User: The target is an EscG/YscG/SsaH family type III secretion needle protein co-chaperone from Parashewanella, possibly one domain of it: MMESEDKRLLVEAAVAAGNHGLKKQAYAMIKVFPELILDEEDRKICTSVIYFALNEASKAVSELQSCNSEAAQALRVLFSGPISSQKQKEVLSNKLIAVRS

The starting design is a 93-residue minibinder: MSELTLESAIREVEEVKEEYKRGRVTKERLRRLIDKLEKLSEKMGIKNKRYRRLIKRRIRLARSKLEEGGDFKAAVNLMEAIVSLMEIAKKEE

Here is the predicted structure of the unmutated complex.
């Protein structure tokens, strides 16, 4: 249904919204994920990254509780630590873009 | 002329969200707003080609959800996402 590139750009856009203080816009993006991202775990991972970009780490961790992939486990660890730089947010966006190997 | 602006589109999306919550939105109202968003996407001159392509695809999806599925909730949510993408795209310039 949705190309990998579009999914990646949606996540990148939502992170950019956080960086620009566009919180309402970031939430609007999450709201459409059920229509745009079919895989449930991918959807939860993208949603968690966006919550983290909005400085809502507890929501981010909560979103990942039912996820079992290596990416989700790494994100749970990262999101449970102290909130840090914008660079960590960029790294997280790139992890979501990573193709399954 | 001034009615085809991102600010007016955002306002109209908020209006239809409220109309939807109250069970008062019509298919024709949503169709006109989707048409307005399509025209706006062409007028805005968004520089980033990736954003332009994504916005066009989301507009097509919103129209499909409305016309093929009759899914007013999905259409309204997509329209909110579309104006949000437009805002983000302009901020990134």
């Amino acid at each position: 249904m949705m190309e990998s590139e579009d999914k990646r750009l949606l996540v990148e856009a939502a992170v950019a919204a956080g960086n620009h203080g566009l919180k309402k816009q970031a939430y609007a993006m999450i709201k459409v994920f059920p229509e745009l991202i079919l895989d449930e775990e991918d959807r939860k991972i993208c949603t968690s990254v966006i919550y983290f970009a909005l400085n809502e780490a507890s929501k981010a961790v909560s979103e990942l509780q039912s996820c079992n992939s290596e990416a989700a486990q790494a994100l749970r660890v990262l999101f449970s630590g102290p909130i840090s730089s914008q660079k960590q947010k960029e790294v997280l966006s790139n992890k979501l873009i990573a193709v399954r190997s | 002329m001034s009615e085809l602006t991102l600010e007016s589109a955002i306002r109209e999306v908020e209006e239809v969200k409220e109309e939807y919550k109250r069970g008062r939105v019509t298919k024709e109202r949503l169709r006109r707003l989707i048409d307005k968003l399509e025209k706006l996407s062409e007028k805005m001159g968004i520089k980033n080609k990736r954003y332009r392509r994504l916005i066009k695809r989301r507009i097509r999806l919103a129209r499909s959800k409305l016309e093929e599925g009759g899914d007013f909730k999905a259409a309204v949510n997509l329209m909110e996402a579309i104006v949000s993408l437009m805002e983000i795209a302009k901020k990134e310039e």

How does it sit?

Expert: Mainly on its third and fourth helices. Binder Tyr51, Leu54, Leu78, Ala81, Leu85 and Ile88 cover a nonpolar target surface that includes Leu9, Leu10, Ala13, Ala17, Met29 and Val32, with salt bridges around it. All structures and binding effects here are computed, not measured. Each variant is compared with the reference, the best design so far.

User: Binder Ile88 packs against target Ala13, Ala17 and Gln25. Is Ile88Asn predicted to be better, worse or a tie?

Expert: Far worse, with no reliable pose. A polar amide probably makes a poor partner for the alanines' methyl groups.

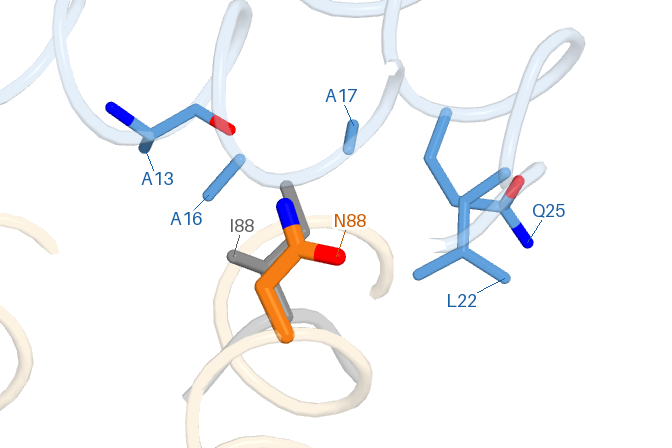
Ile88Asn, overlaid on the reference pose near target Ala13, Ala17 and Gln25, with the old side chain gray, the new one orange and target residues blue. In every panel, a dashed line is a polar contact in that particular model; only those that persist from model to model count as bonds in the text.

User: Binder Ser84 and Glu87 touch target Gln25, and binder Glu92 hydrogen-bonds to target His20. Is Ser84Glu + Glu87Asp + Glu92Asp modelled as tighter or looser?

Expert: Much looser, and its placement is uncertain. The shorter aspartates may miss their hydrogen bonds, or Glu84 may crowd the interface; the effects cannot be separated.

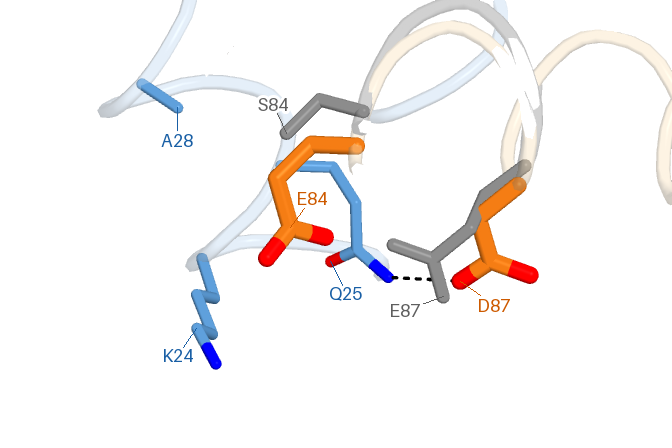
Ser84Glu and Glu87Asp beside target Lys24, Gln25 and Ala28.

User: Take Ser84Lys alone, replacing that serine against target Gln25. Should we expect a stronger or weaker binder?

Expert: A much weaker one. Lysine reaches target Ala28 as well as Gln25, but this spot probably has little room for a long, charged side chain.

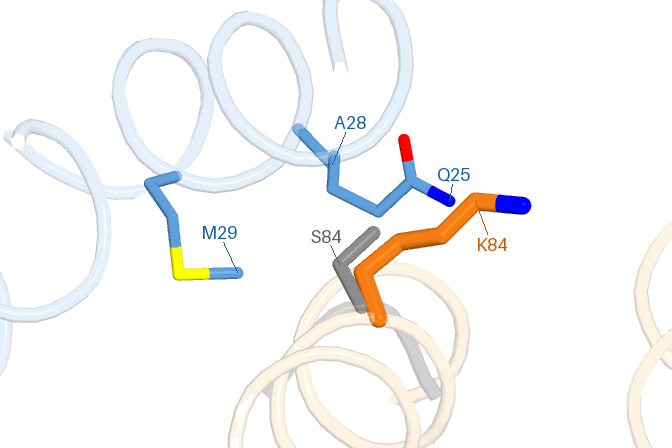
Ser84Lys with target Gln25, Ala28 and Met29.

User: Binder Arg53 has no stable contact, Lys65 pairs with target Glu35, and Leu85 rests on target Leu10 and Met29. How would the predictions tag Arg53Lys + Lys65Met + Leu85Ala?

Expert: Far worse. Lys53 stays free, Met65 only grazes Glu35, and Ala85 loses both partners. Binder Tyr51 and Leu54 also lose contacts. A missing salt bridge and a nonpolar gap could both contribute.

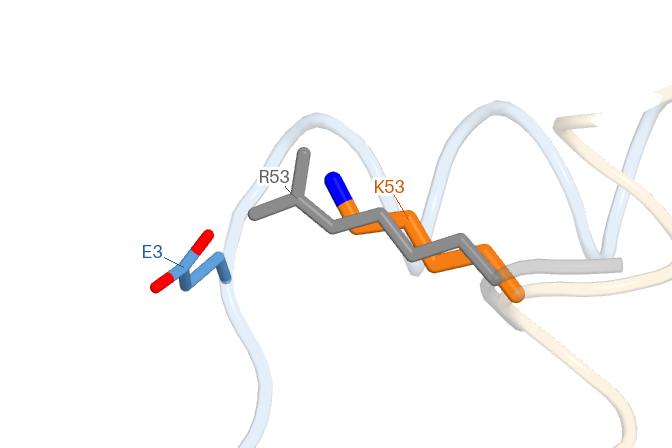
Arg53Lys near target Glu3.

User: Does Arg53Lys alone, at that unengaged position, give tighter or looser predicted binding?

Expert: Neither; it roughly matches the reference. Lysine makes no lasting contact either, which points to Lys65Met, Leu85Ala or both for the previous loss.

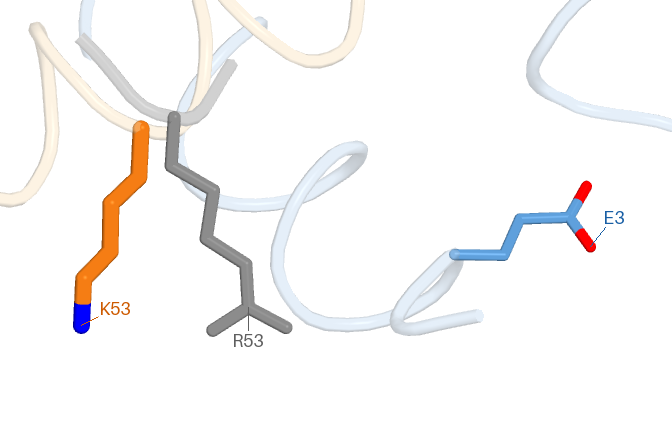
The single Arg53Lys substitution near target Glu3.

User: Binder Arg50 bridges to target Glu5 and Glu12 and touches Leu9, near the like-charged Arg8. Binder Ala81 meets target Val32, and binder Glu92 bonds to target His20. Is Arg50Tyr + Ala81Ser + Glu92Phe computed to be stronger or weaker?

Expert: Weaker. Tyr50 keeps only Leu9, Ser81 still meets Val32, and Phe92 lies against target Ala16 and His20. The lost salt bridges and hydrogen bond may outweigh the added packing.

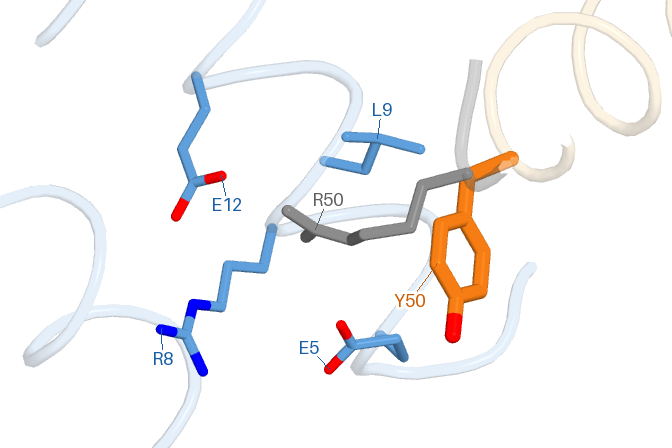
Arg50Tyr among target Glu5, Arg8, Leu9 and Glu12.

User: Binder Glu80 touches target Ala28 and pairs with Lys31. What is the forecast for Glu80Asp: better, worse or a tie?

Expert: A tie. Aspartate keeps Ala28 but loses the salt bridge, which suggests that pair contributes little.

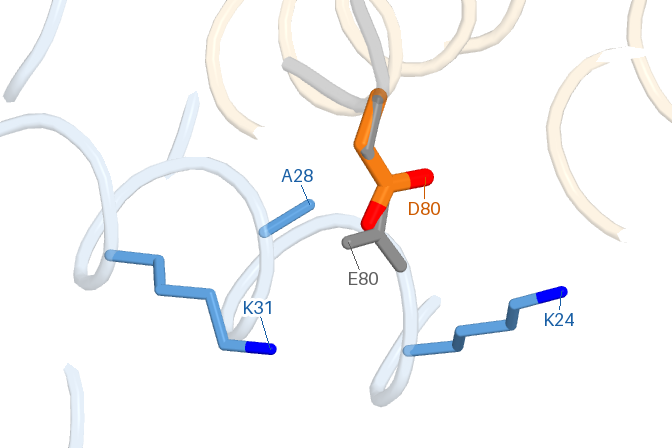
Glu80Asp with target Lys24, Ala28 and Lys31.

User: Binder Arg58 lies against target Leu36. Is Arg58Met expected to bind more tightly or more loosely?

Expert: Much more tightly, and it becomes the reference. Methionine only brushes target Leu10 and Leu36, so added contact hardly explains the gain. More likely, it removes an unpaired charge from nonpolar surroundings.

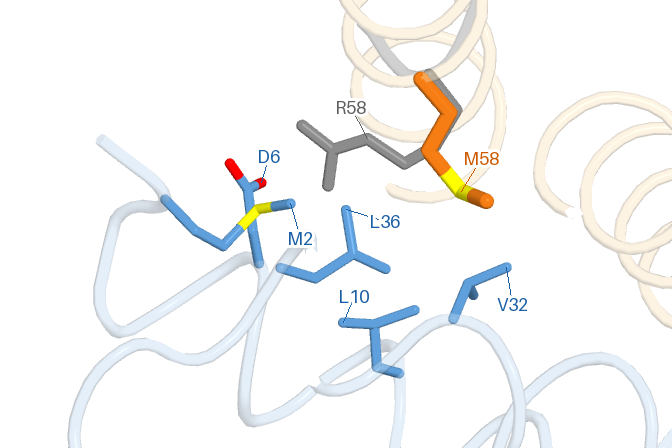
Arg58Met near target Leu10, Val32 and Leu36.

User: Binder Glu87 packs and hydrogen-bonds with target Gln25. Does Glu87Arg make a stronger or weaker binder in the model?

Expert: Neither; it binds about equally. Arginine moves to target Leu22, while binder Lys91 loses that residue and binder Leu85 loses target Met29. The hydrogen bond seems dispensable.

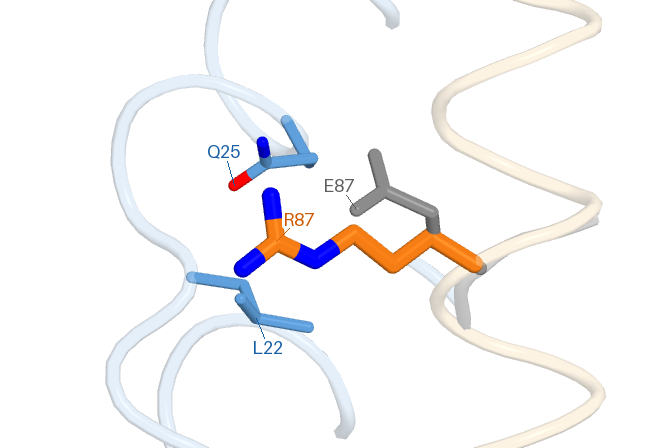
Glu87Arg beside target Leu22 and Gln25.

User: In this reference, binder Arg53 forms salt bridges with target Glu3 and Asp6. Which predicted tag fits Arg53Ser?

Expert: A tie. Serine gives up both, so these pairs, absent in the starting design, probably add little.

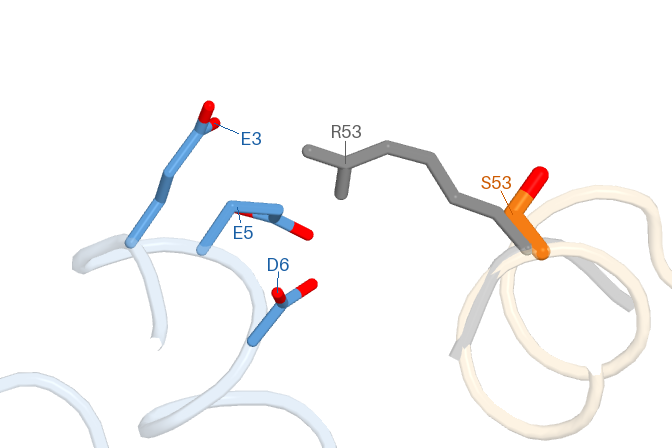
Arg53Ser near target Glu3, Glu5 and Asp6.

User: Binder Tyr51 covers target Leu9 and Ala13, Met58 skims target Leu10 and Leu36, and Ile88 meets target Ala13, Ala17 and Gln25. Is Tyr51Phe + Met58Leu + Ile88Phe predicted to be tighter or looser?

Expert: Neither, so the reference stays. Phe51 keeps Leu9, Leu58 grazes target Met2 and Leu36, and Phe88 covers target Ala13, Ala16 and Ala17. Binder Glu87 and Lys91 lose some packing. These positions appear to accept other nonpolar shapes, though gains and losses could cancel.

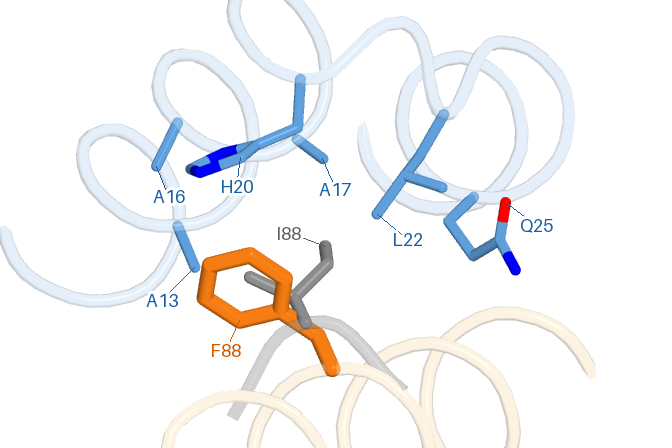
Ile88Phe over target Ala13, Ala16 and Ala17.

User: Binder Arg50 pairs with target Glu5 and Glu12, Lys65 with target Glu35, and Lys91 touches target His20 and Leu22. Is Arg50Tyr + Lys65Arg + Lys91Tyr modelled as stronger or weaker?

Expert: Weaker. Arg65 and Tyr91 keep their partners, but Tyr50 retains only packing on target Leu9. Binder Leu54 and Glu92 also shed contacts. Both variants with Tyr50 fall behind, implicating the lost salt bridges without isolating them.

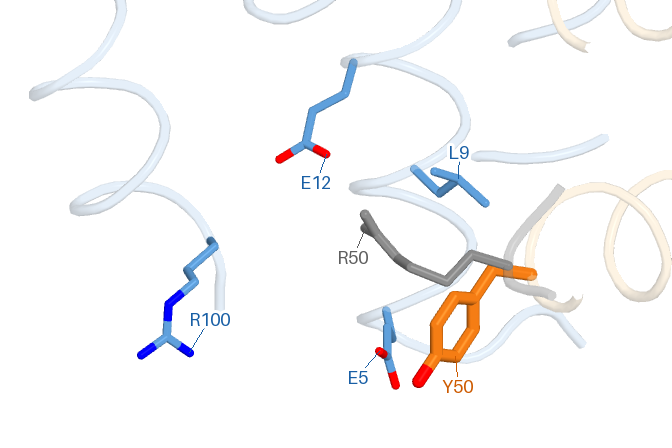
Arg50Tyr with target Glu5, Leu9, Glu12 and Arg100.

User: Binder Leu61 grazes target Glu35 and Leu36, Leu78 meets target Val32, and Ile88 sits on target Ala13, Ala17 and Gln25. Does Leu61Ile + Leu78Phe + Ile88Val compute as better, worse or a tie?

Expert: Better, and all three carry forward. Ile61 reaches target Met2, Phe78 spans target Val32, Glu35 and Leu36, and Val88 trades Gln25 for target Met29. Binder Met58 settles onto target Leu10, though binder Glu92 loses target Ala16. Broader nonpolar packing plausibly explains the shared gain.

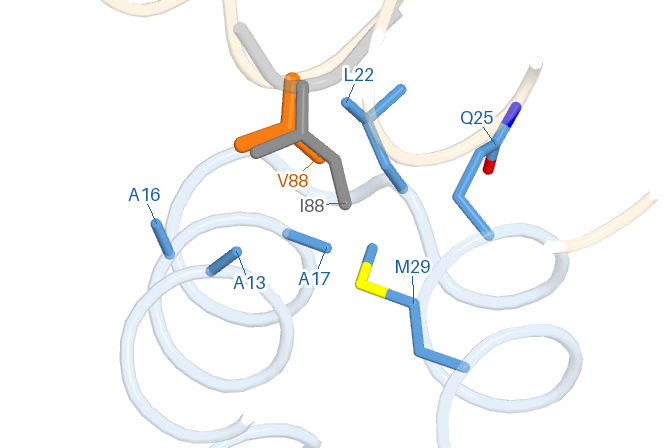
Ile88Val with target Ala13, Ala17, Gln25 and Met29.

User: Binder Tyr51 rests on target Leu9 and Ala13, Arg57 pairs with target Asp6, and Lys91 touches target His20 and Leu22. Should Tyr51Phe + Arg57Ser + Lys91Phe be tighter or looser?

Expert: Tighter by prediction, making it the new reference. Phe51 keeps both partners, Ser57 just brushes target Met2 and Asp6, and Phe91 holds only His20. The contacts do not explain the gain, though fewer polar groups may need to shed water on binding.

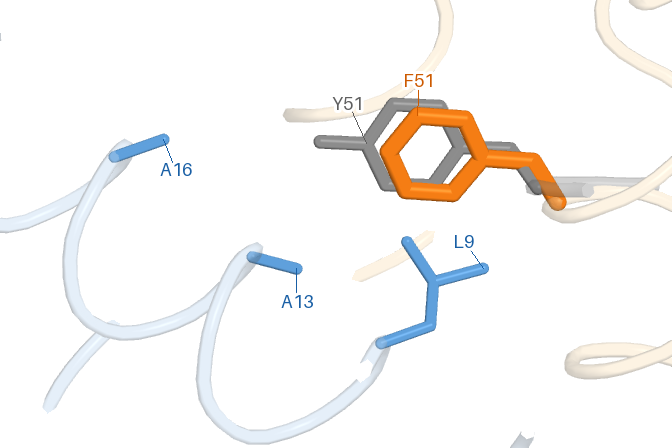
Tyr51Phe near target Leu9, Ala13 and Ala16.

User: Binder Glu14 pairs with target Lys24, Ser84 touches target Gln25, and Phe91 lies on target His20. Is Glu14Pro + Ser84Gln + Phe91Leu expected to be stronger or weaker?

Expert: Weaker. Pro14 loses the salt bridge and may disturb its helix, while Leu91 only skims target Leu22. Gln84 packs against target Lys24, Gln25 and Ala28 and hydrogen-bonds to Gln25, but neighbouring contacts shift, possibly from crowding. Any of the three could be responsible.

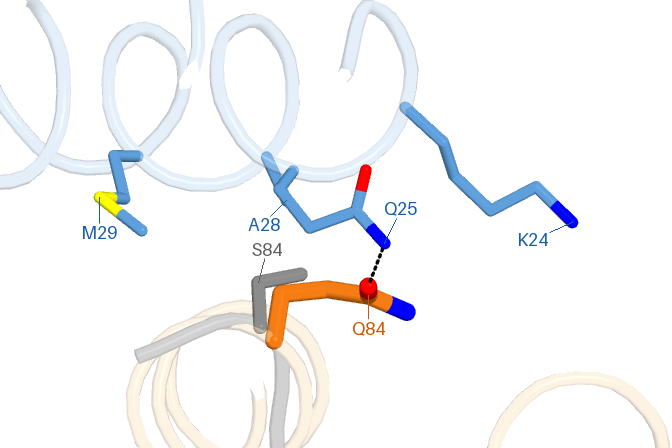
Ser84Gln among target Lys24, Gln25, Ala28 and Met29.

User: Binder Phe51 packs against target Leu9 and Ala13. Is Phe51Leu better, worse or tied in the predictions?

Expert: Tied, so Phe51 stays. Leucine keeps only Leu9, suggesting that a ring is optional here.

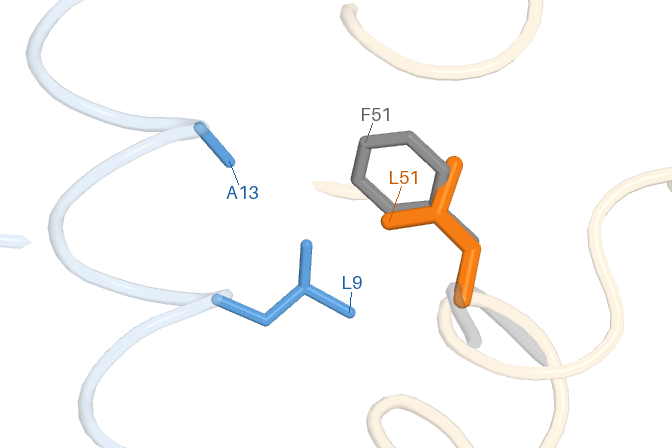
Phe51Leu beside target Leu9 and Ala13.

User: Binder Arg53 pairs with target Asp6, Leu54 contacts target Met2, Asp6, Leu9 and Leu10, and Ser84 meets target Gln25. Is Arg53Tyr + Leu54Tyr + Ser84Trp computed to bind more tightly or more loosely?

Expert: Far more loosely. Tyr53 hydrogen-bonds to Asp6 and Trp84 spreads over target Lys24, Gln25 and Ala28, but Tyr54 keeps only Leu9. Salt bridges from binder Glu14 to target Lys24 and binder Arg50 to target Glu5 also break. The bulky rings may push the helices out of position.

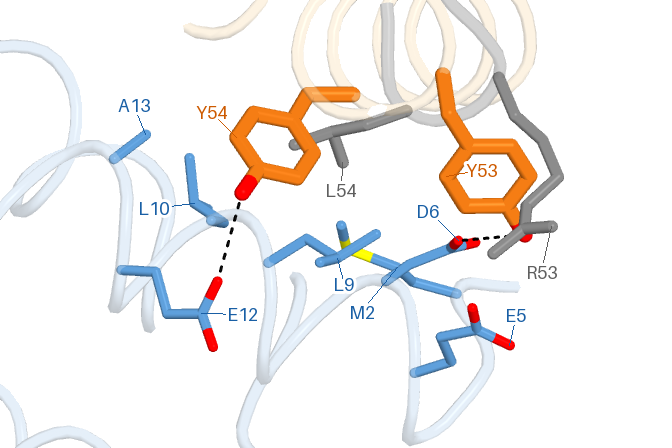
Leu54Tyr and Arg53Tyr near target Met2, Asp6, Leu9 and Leu10.

User: Which design comes out best overall?

Expert: The one carrying Tyr51Phe + Arg57Ser + Arg58Met + Leu61Ile + Leu78Phe + Ile88Val + Lys91Phe. It is predicted to bind far better than the start, with a confidently modelled interface.

Its sequence is: MSELTLESAIREVEEVKEEYKRGRVTKERLRRLIDKLEKLSEKMGIKNKRFRRLIKSMIRIARSKLEEGGDFKAAVNFMEAIVSLMEVAKFEE

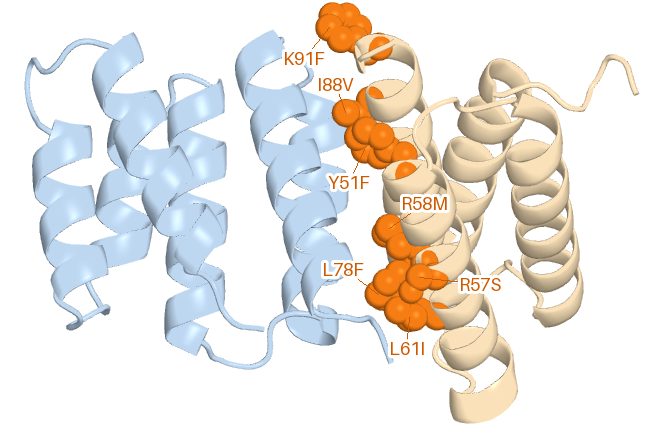
The final complex, with the target pale blue, the binder pale orange and side chains that differ from the start as orange spheres.

User: What does this target want from a binder?

Expert: The predictions favor a nonpolar face. On the binder's third helix, that means Phe or Leu at 51, Leu54, Met58 and Ile61, covering target Met2, Leu9, Leu10 and Ala13. Replacing Arg58 with methionine gives the clearest single gain. On the fourth helix, they favor Phe78 and Ala81 over target Val32, a nonpolar residue at 88 over target Ala13 and Ala17, and Phe91 against target His20. Support for Ile61, Phe78 and Phe91 comes only from combined substitutions.

Binder Arg50 and a positive residue at 65 look worth keeping opposite the target's glutamates, as does Leu85, though none is tested alone. Binder positions 53, 80 and 87 tolerate the changes tried. The predictions argue against asparagine at 88, arginine at 58 and probably tyrosine at 54. They also favor keeping 84 small: every variant with a larger residue there fares worse, even when that residue touches more of the target.